# Mutating a minibinder against tetrahydrofolate synthase

The target is tetrahydrofolate synthase from Bacillota.

Target sequence: MIYNEALNFILGKQSLGIMPGLTRIINLLETMGNPQNDIKIIHIAGTNGKGTVAKTINNALIDSGHKVGLFSSPWIDDYREQIQINNEFISEEEFASYVDKYKDNNCTEFEFLTAIMYKYFADIKVDYAVVECGMGGKGDSTNVEQSNISVITSISLDHTAFLGDTVEQIAEEKSGILRKNSTCFLYPNPNVEHVFDGKCKKLVKIKEQGNFKKNNLATANAVLELLGVPTVEQCAQLPARQEYIGNVMLDGAHNKNGAQALEPYLPNGKVTAVIGMMKDKDVDGYLSIIAPHLNRIITTTPGNPRSMPAEKLKHLAQKYCKDVVAVDSSNEAVALAKQDENFKLVCGSFYLAREVRNLI

Starting binder sequence: NDNLTEDEKYAKLFELFYQFFRAQMNLEALSLGSSEKAISLVRNKLERLKKIMEKLWKQLFPDEEFDPYDDNQARRVRYIINS

Structure prediction before any mutation:
Amino acid sequence: MIYNEALNFILGKQSLGIMPGLTRIINLLETMGNPQNDIKIIHIAGTNGKGTVAKTINNALIDSGHKVGLFSSPWIDDYREQIQINNEFISEEEFASYVDKYKDNNCTEFEFLTAIMYKYFADIKVDYAVVECGMGGKGDSTNVEQSNISVITSISLDHTAFLGDTVEQIAEEKSGILRKNSTCFLYPNPNVEHVFDGKCKKLVKIKEQGNFKKNNLATANAVLELLGVPTVEQCAQLPARQEYIGNVMLDGAHNKNGAQALEPYLPNGKVTAVIGMMKDKDVDGYLSIIAPHLNRIITTTPGNPRSMPAEKLKHLAQKYCKDVVAVDSSNEAVALAKQDENFKLVCGSFYLAREVRNLI
Amino acid sequence: NDNLTEDEKYAKLFELFYQFFRAQMNLEALSLGSSEKAISLVRNKLERLKKIMEKLWKQLFPDEEFDPYDDNQARRVRYIINS
């Protein structure tokens, strides 16, 4: 099987039949010899900051001379970026070989991808695997190992249709990655901290550091300290996660927690923002935090069926900012933003950030 | 699919809503520089899921319009499963 055939095959995967919980991936992993139990796993769940904490731990372990697997989702430019060893993608040939060998299964795409990841990391004999949950925790395909080090990042309302309607329900779902024989590192989540009591051998509660970036750093560094690895001075920078390109900041977050993380890094001077958001997000919750810091808002409609129309977003933003203009084309919105000398913010969704990143 | 109980149809439909949402998040994350082939593959996945979901939706909610982008439809199915 060549890579393009393997890629088409895995992207077309749907579950066959109805099976309880994680039974499909557990059955597949058994045919592979349960490789998830042969790896030292650092398992990460949370609403925001999973990728940042994961990449930070991964890079620090690599810099200390370890062979480190990283599992992250979704992919941005190349499907293979989801499975890396020492920041190198699984090769096209290796990926295709795993797909071809194990293609006779009833898994979904993400279940099959997760199983390939565990088998690949076990075959290479990585020293550590940093494993980011796809969504949730308890019900996530990654949640199949017998032991781990678990990390819970910030928890807030998001994906409520799938994870629960309250922060406590969401915290309960994410707590499903904890193991009674293991240590868990808990980002400052004061409203749901009690959900994690009694679910692991040792619960390390990270002290509040003043902002989301510092809290993520302290969480990652606590894990590194347990592992006897040098701590780091700053977290890894990820694309569209408070990413600076000249005088433009790109941020893909869309929820209240993401807005709270962004707010301290907005300059005191004049800010012009290009904002595009999806219909299903808490737009008022996000804008109530961000928009009061903005001198001009250019609302836009990214090329996504779930995009809120720029005019509707303008009406919502006008409650918080006096200078709001709607420009449907994101290209034209960025061009308009560039006409002034203010600091630029592109925010409200990853889709917008990705769509315009090359125009900046 | 023809042999599924009503409860199994709800469970399958919710699982498909979950997969559709993940594919939408993936499409959202793709860059403008991503290959046309990769973008097309994710779009084709969304269309396949939408067709299967619509068939199940019509069996379970025959008088109601299907919208795979409406999270309230997914939430309704979750509430039914959990009731």
């Amino acid at each position: 099987m060549i890579y393009n055939e393997a890629l088409n095959f895995i992207l077309g995967k749907q579950s066959l039949g109805i099976m309880p919980g994680l039974t499909r991936i557990i059955n597949l992993l058994e045919t592979m010899g349960n490789p998830q139990n042969d790896i030292k796993i650092i398992h990460i769940a949370g609403t925001n900051g999973k990728g940042t904490v994961a990449k930070t731990i991964n890079n620090a372990l690599i810099d200390s001379g370890h062979k480190v697997g990283l599992f992250s989702s979704p992919w941005i430019d190349d499907y293979r970026e989801q499975i890396q060893i020492n920041n190198e993608f699984i090769s096209e040939e290796e990926f295709a070989s795993y797909v071809d060998k194990y293609k006779d299964n009833n898994c979904t795409e993400f279940e099959f991808l997760t199983a390939i990841m565990y088998k690949y990391f076990a075959d290479i004999k990585v020293d550590y695997a940093v494993v980011e949950c796809g969504m949730g925790g308890k019900g996530d395909s990654t949640n199949v190992e017998q032991s781990n080090i678990s990390v819970i990042t910030s928890i807030s309302l998001d994906h409520t249709a799938f994870l629960g309607d309250t922060v406590e329900q969401i915290a309960e779902e994410k707590s499903g990655i904890l193991r009674k024989n293991s240590t868990c590192f808990l980002y400052p989540n004061p409203n749901v901290e009690h959900v994690f009591d009694g679910k692991c051998k040792k619960l390390v509660k990270i002290k509040e550091q003043g902002n989301f970036k510092k809290n993520n750093l302290a969480t990652a560094n606590a894990v590194l300290e347990l592992l006897g690895v040098p701590t780091v001075e700053q977290c890894a920078q990820l694309p569209a996660r408070q990413e600076y390109i000249g005088n433009v900041m790109l941020d893909g977050a869309h929820n209240k927690n993401g807005a709270q993380a962004l707010e301290p890094y907005l300059p005191n001077g004049k800010v012009t923002a290009v904002i595009g958001m999806m219909k299903d997000k808490d737009v008022d919750g996000y804008l109530s935090i961000i928009a009061p810091h903005l001198n001009r808002i250019i609302t836009t409609t990214p090329g996504n069926p779930r995009s809120m129309p720029a005019e509707k977003l303008k009406h919502l933003a006008q409650k918080y900012c006096k200078d709001v203009v709607a420009v449907d084309s994101s290209n034209e919105a960025v061009a308009l933003a560039k006409q002034d000398e203010n600091f630029k913010l592109v925010c409200g969704s990853f889709y917008l950030a990705r769509e315009v990143r090359n125009l900046i | 699919n023809d042999n599924l109980t009503e409860d199994e149809k709800y469970a399958k439909l919710f699982e498909l809503f979950y997969q559709f949402f993940r594919a939408q998040m993936n499409l959202e994350a793709l860059s403008l520089g991503s290959s046309e082939k990769a973008i097309s593959l994710v779009r084709n996945k969304l269309e396949r899921l939408k067709k299967i979901m619509e068939k199940l939706w019509k069996q379970l909610f025959p008088d109601e319009e299907f919208d795979p982008y409406d999270d309230n439809q997914a939430r309704r199915v979750r509430y039914i499963i959990n009731s």

All structures here are computed, so every effect on binding is a prediction rather than a measurement.

## 1. Leu32→Asp

What does Leu32→Asp, in a loop of the starting binder, do?

Prediction: The mutant ranks higher and becomes the working design. Leucine only grazes target Glu355, and aspartate grazes Glu355 and Asn358. Elsewhere, binder Arg48 gains a hydrogen bond to the backbone of target Leu11. A polar residue may suit this lightly contacted site, but the local contacts do not explain the gain.

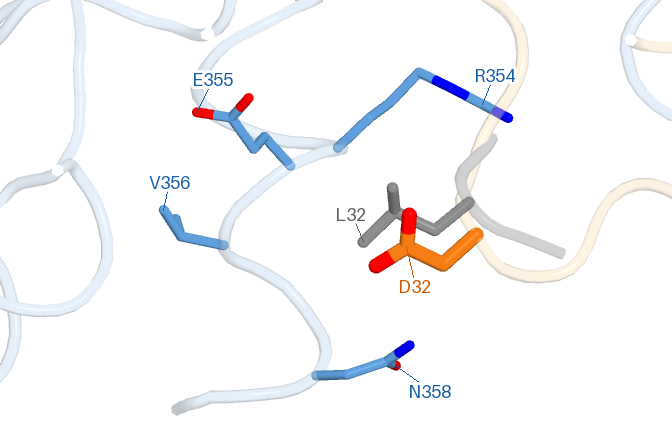
Leu32→Asp, with the old side chain gray, the new one orange, and target Arg354, Glu355, Val356 and Asn358 blue. Throughout, dashed lines are the polar contacts of just the one model drawn; the discussion ignores those that don't recur across predictions.

## 2. Leu41→Val and Tyr79→Asp

How does the binder fare with Leu41→Val in helix 2 and Tyr79→Asp in helix 3?

Prediction: Predicted binding is weaker, and neither mutation is kept. Leucine rests against target Leu7 and Leu11, whereas the shorter valine reaches only Leu11. Aspartate loses the tyrosine's hydrogen bond to target Asp165 and might be repelled by that acid. Either mutation could be responsible.

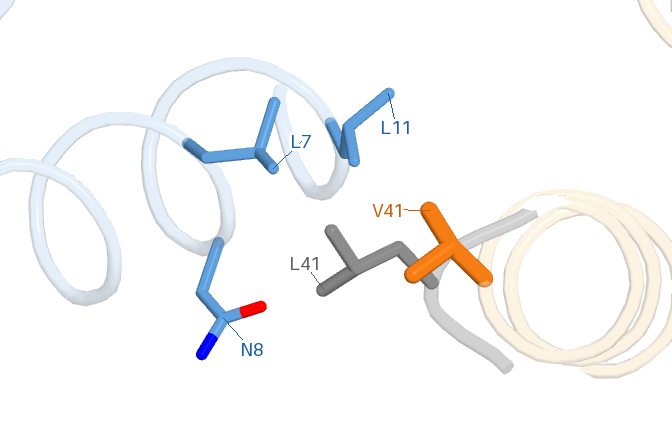
Leu41→Val beside target Leu7, Asn8 and Leu11.

## 3. Asn26→Ile

What follows from Asn26→Ile in binder helix 1?

Prediction: This mutation is expected to hurt, so Asn26 stays. Asparagine lies against target Pro74 and Trp75 and hydrogen-bonds to the tryptophan's backbone and side chain. Isoleucine touches target Trp75 and Glu109, but its side chain cannot form hydrogen bonds. The binder shifts, and its Lys12 loses its bonds to target Ser15, suggesting that Asn26 helps position the helix.

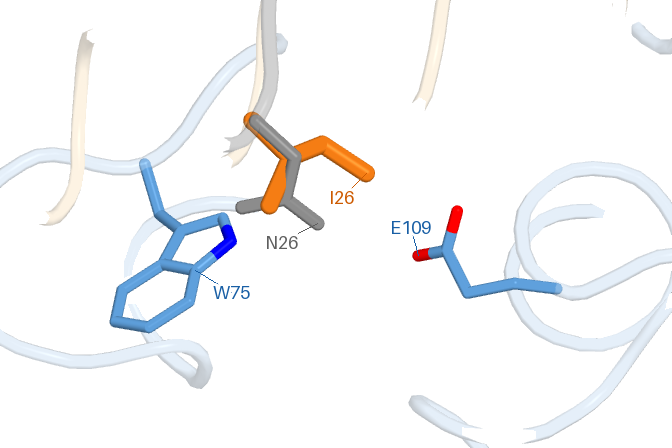
Asn26→Ile near target Trp75 and Glu109, with the old binder overlaid on the new pose.

## 4. Phe17→His

Does Phe17→His in binder helix 1 change the ranking?

Prediction: The rank is about the same, and the working design keeps Phe17. Both rings sit against target Phe162, so the more polar histidine seems an adequate substitute.

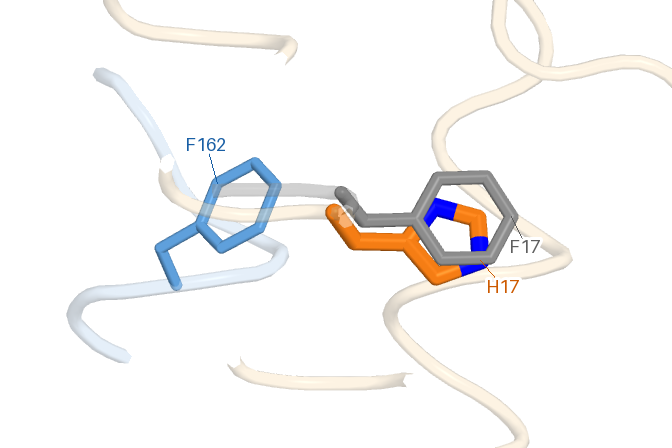
Phe17→His next to target Phe162.

## 5. Ser31→Glu

What is the effect of Ser31→Glu in the loop after binder helix 1?

Prediction: Predicted affinity is essentially unchanged, and Ser31 remains. Serine contacts target Arg354, while glutamate instead hydrogen-bonds through its backbone to target Arg306. The exchange may simply be an even one.

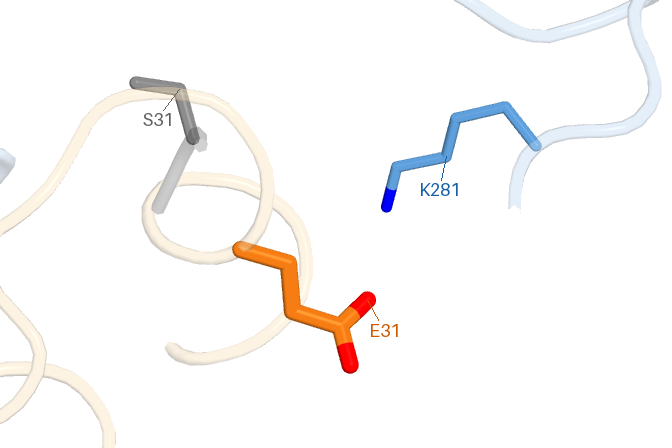
Ser31→Glu with target Lys281, the old binder superimposed on the new pose.

## 6. Tyr18→Thr and Tyr79→Phe

Where does a mutant with Tyr18→Thr in helix 1 and Tyr79→Phe in helix 3 rank?

Prediction: It ranks higher, and both mutations join the working design. Threonine keeps the tyrosine's contacts with target Met135 and Phe162. Phenylalanine lacks the hydroxyl that bonded to target Asp165 and finds no lasting partner, while binder Gln19 leaves target Thr108. That hydrogen bond appears dispensable, but the contacts neither explain the gain nor show which mutation supplies it.

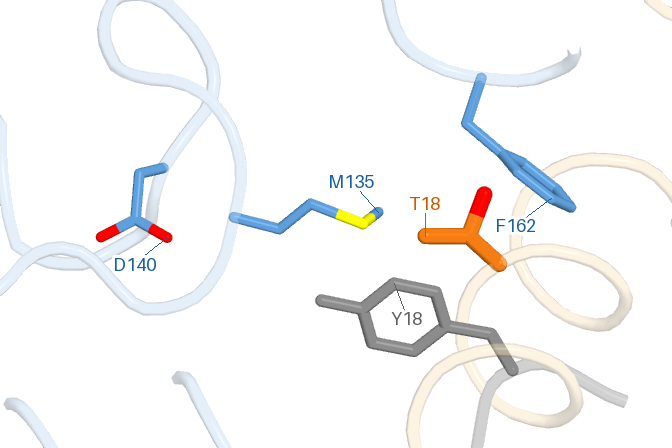
Tyr18→Thr among target Met135, Asp140 and Phe162.

## 7. Leu41→Trp

How does Leu41→Trp in binder helix 2 affect modelled binding?

Prediction: Predicted affinity decreases sharply, and Leu41 is retained. In the working design, leucine meets target Leu11 and Trp75. Tryptophan contacts target Leu7, Asn8 and Leu11 and hydrogen-bonds to Asn8, but gives up Trp75. Binder Leu30 and Ser35 also lose their respective contacts with target Ile76 and Asp77. The bulky ring probably unseats the neighbouring interface.

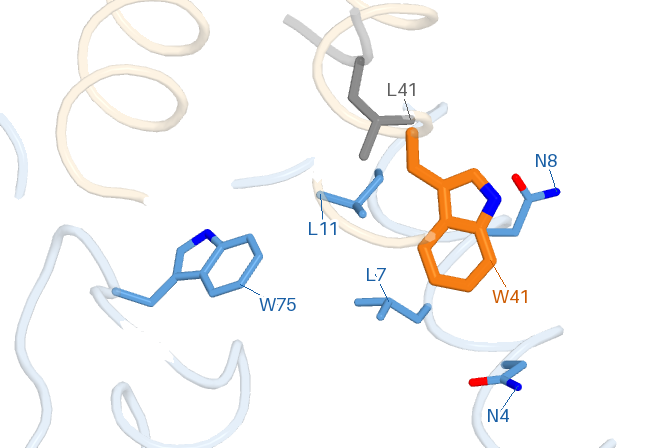
Leu41→Trp with target Asn4, Leu7, Asn8, Leu11 and Trp75.

## 8. Ser34→Glu

Is the binder loop mutation Ser34→Glu expected to help or hurt?

Prediction: It is expected to hurt and is dropped. Serine hydrogen-bonds to the backbone of target Ile76. Glutamate trades this for contact with target Tyr351 and a salt bridge to Arg354, and binder Ser35 loses its backbone bond to target Asp77. The new charge pair apparently cannot make up for the loop's lost anchoring.

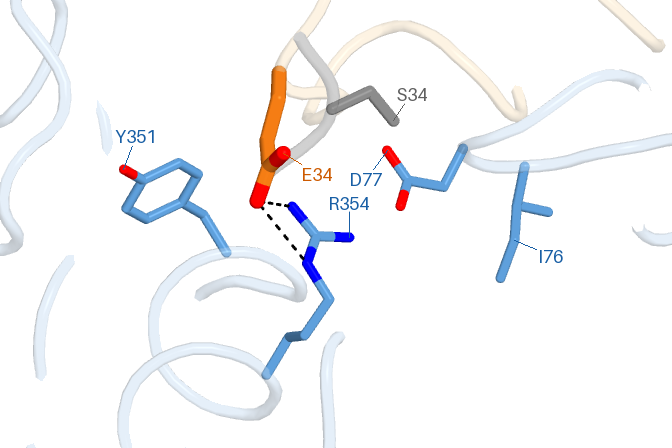
Ser34→Glu alongside target Ile76, Asp77, Tyr351 and Arg354.

## 9. Asn26→Tyr and Ala29→Ile

What happens when binder helix 1 carries both Asn26→Tyr and Ala29→Ile?

Prediction: By the model, this mutant is far less likely to bind, so the working design stands. Tyrosine touches target Trp75 and hydrogen-bonds to Glu109, but the asparagine's bonds to Trp75 disappear. Isoleucine presses on target Pro74 and Trp75, where alanine merely brushed Pro74 and Ile76. The binder moves, and its Lys12 and Glu15 lose their bonds to target Ser15. Lost anchoring and added bulk may both contribute.

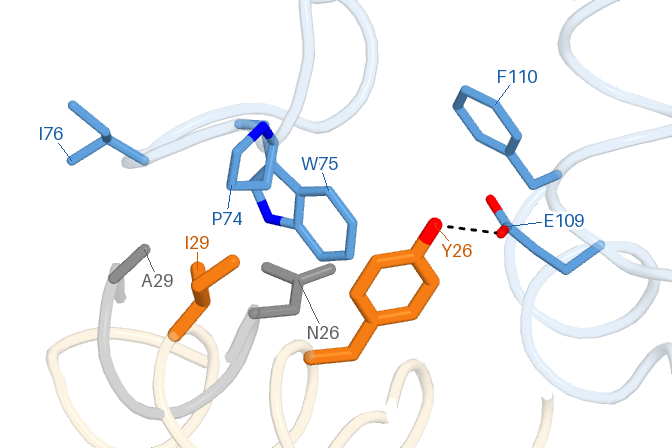
Asn26→Tyr and Ala29→Ile near target Pro74, Trp75, Ile76 and Glu109.

## 10. Glu15→Asp

What does Glu15→Asp in binder helix 1 do to predicted affinity?

Prediction: Predicted affinity decreases, so Glu15 stays. Both acids form a salt bridge with target Arg24, but only glutamate also hydrogen-bonds to target Ser15. Bonds from binder Lys12 to target Ser15 and from binder Gln19 to target Gln14 vanish too. Aspartate is one carbon shorter, so reach seems to matter even when charge is preserved.

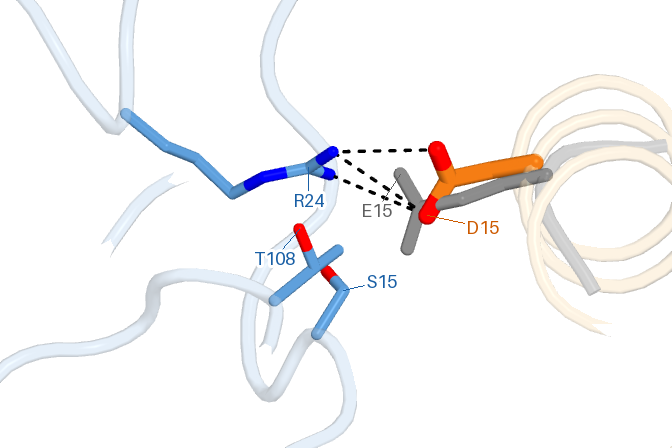
Glu15→Asp beside target Ser15, Arg24 and Thr108.

## 11. Lys37→His and Arg75→Ile

How does the binder respond to Lys37→His in helix 2 with Arg75→Ile in helix 3?

Prediction: Predicted binding is much weaker, and both mutations are discarded. Either residue at position 37 only skims target Asn4. Arg75 hydrogen-bonds to target Thr160, touches Ala161 and forms a salt bridge with Asp165, whereas isoleucine keeps only the Ala161 contact. Losing those polar interactions is the likelier cause, though neither mutation is tested alone.

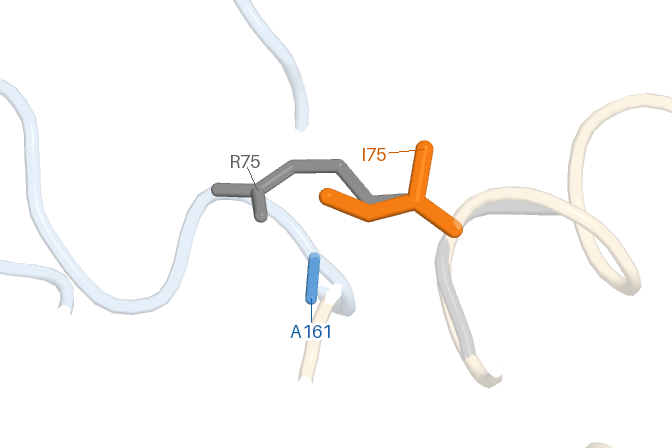
Arg75→Ile by target Ala161, with the old binder placed on the new pose.

## 12. Arg22→Ile and Ala74→Lys

What comes of pairing Arg22→Ile in binder helix 1 with Ala74→Lys in helix 3?

Prediction: The mutant ranks far lower and is set aside. Arginine spans target Phe110, Gly134 and Met135, while isoleucine reaches only Met135. Lysine keeps the alanine's contact with target Phe162 and adds Ala161. The short, branched isoleucine may fit poorly, or lysine may bring an unwelcome charge to a nonpolar patch.

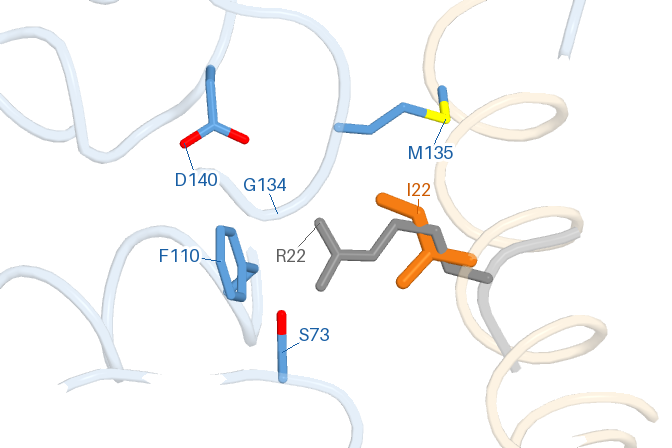
Arg22→Ile near target Phe110, Gly134 and Met135.

## 13. Arg22→Met and Ile52→Leu

How does a mutant with Arg22→Met in helix 1 and Ile52→Leu in helix 2 compare with the working design?

Prediction: Its predicted binding is stronger, and it becomes the working design. Methionine loses the arginine's contact with target Phe110 but holds Gly134 and Met135. Leucine, like isoleucine, rests on target Gln14, which gains a hydrogen bond from binder Lys12. Position 22 may need a long, flexible chain more than a charge, though the credit cannot be divided between the mutations.

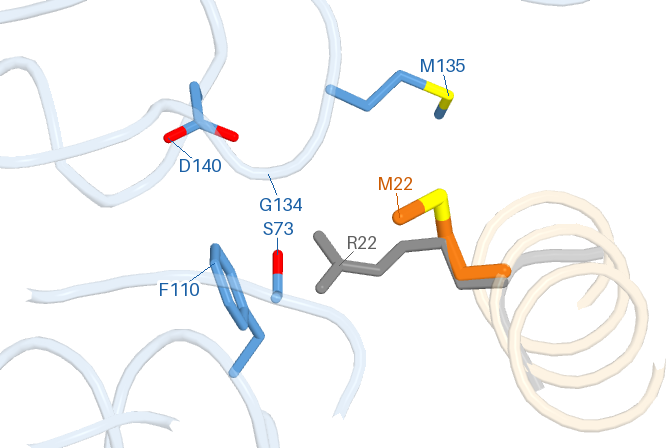
Arg22→Met near target Phe110, Gly134 and Met135.

## 14. Leu16→Asp and Leu52→Phe

What do Leu16→Asp in binder helix 1 and Leu52→Phe in helix 2 do together?

Prediction: The model finds this mutant less likely to bind, and neither mutation is adopted. Leu16 lightly touches target Gln14, while aspartate has no stable target contact. Phenylalanine at 52 still meets Gln14, but binder Gln19 loses its hydrogen bond to that residue, and binder Ala11 leaves target Ile18. Either charge or bulk could be disturbing this region.

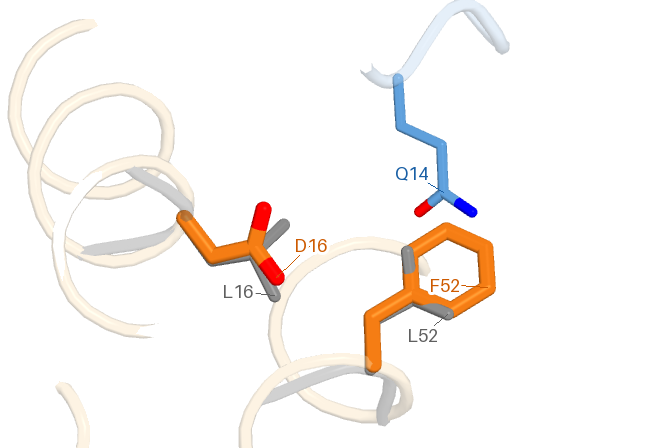
Leu52→Phe and Leu16→Asp around target Gln14, with the old binder overlaid on the new pose.

## The best design

The overall best is mutant 13, which carries Tyr18→Thr, Arg22→Met, Leu32→Asp, Ile52→Leu and Tyr79→Phe. It ranks far higher than the starting binder, and its interface is modelled with confidence.

Final sequence: NDNLTEDEKYAKLFELFTQFFMAQMNLEALSDGSSEKAISLVRNKLERLKKLMEKLWKQLFPDEEFDPYDDNQARRVRFIINS

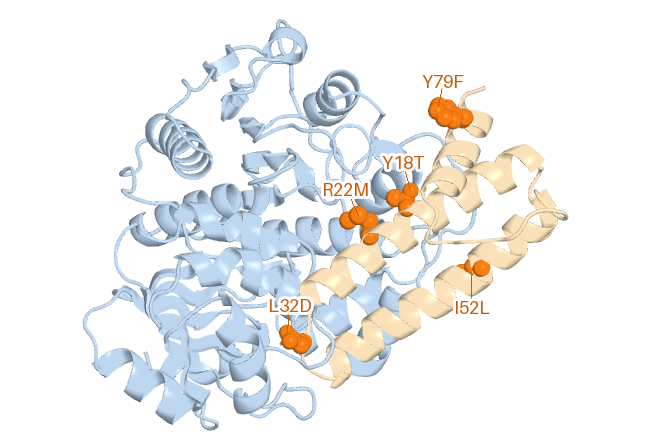
The whole final complex, with the target pale blue, the binder pale orange and the side chains that differ from the start as orange spheres.

## What this target wants from a binder

The predictions favor well-placed polar anchors. Single mutations support binder Glu15 for reaching target Ser15 and Arg24, Asn26 for bonding to target Trp75, and Ser34 for the backbone of target Ile76. They also favor a medium-sized hydrophobic residue, leucine, at binder position 41 against target Leu11 and Trp75.

Paired mutations suggest, less firmly, keeping binder Arg75 against target Thr160 and Asp165, with threonine at binder position 18 and flexible methionine at 22 beside target Met135. In the final model, binder Phe14, Phe17 and Phe21 gather around target Phe162, and binder Lys45 and Arg78 form salt bridges with target Glu109 and Asp165, respectively. Of these rings and charges, only Phe17 is varied, and histidine is tolerated there.

The predictions argue against shortening binder Glu15, putting a hydrophobic or bulky residue at 26, lengthening Ser34 to glutamate, or placing tryptophan at 41. At this interface, new contacts tend not to improve predicted binding when they displace the hydrogen bonds to target Trp75, Ile76 and Asp77.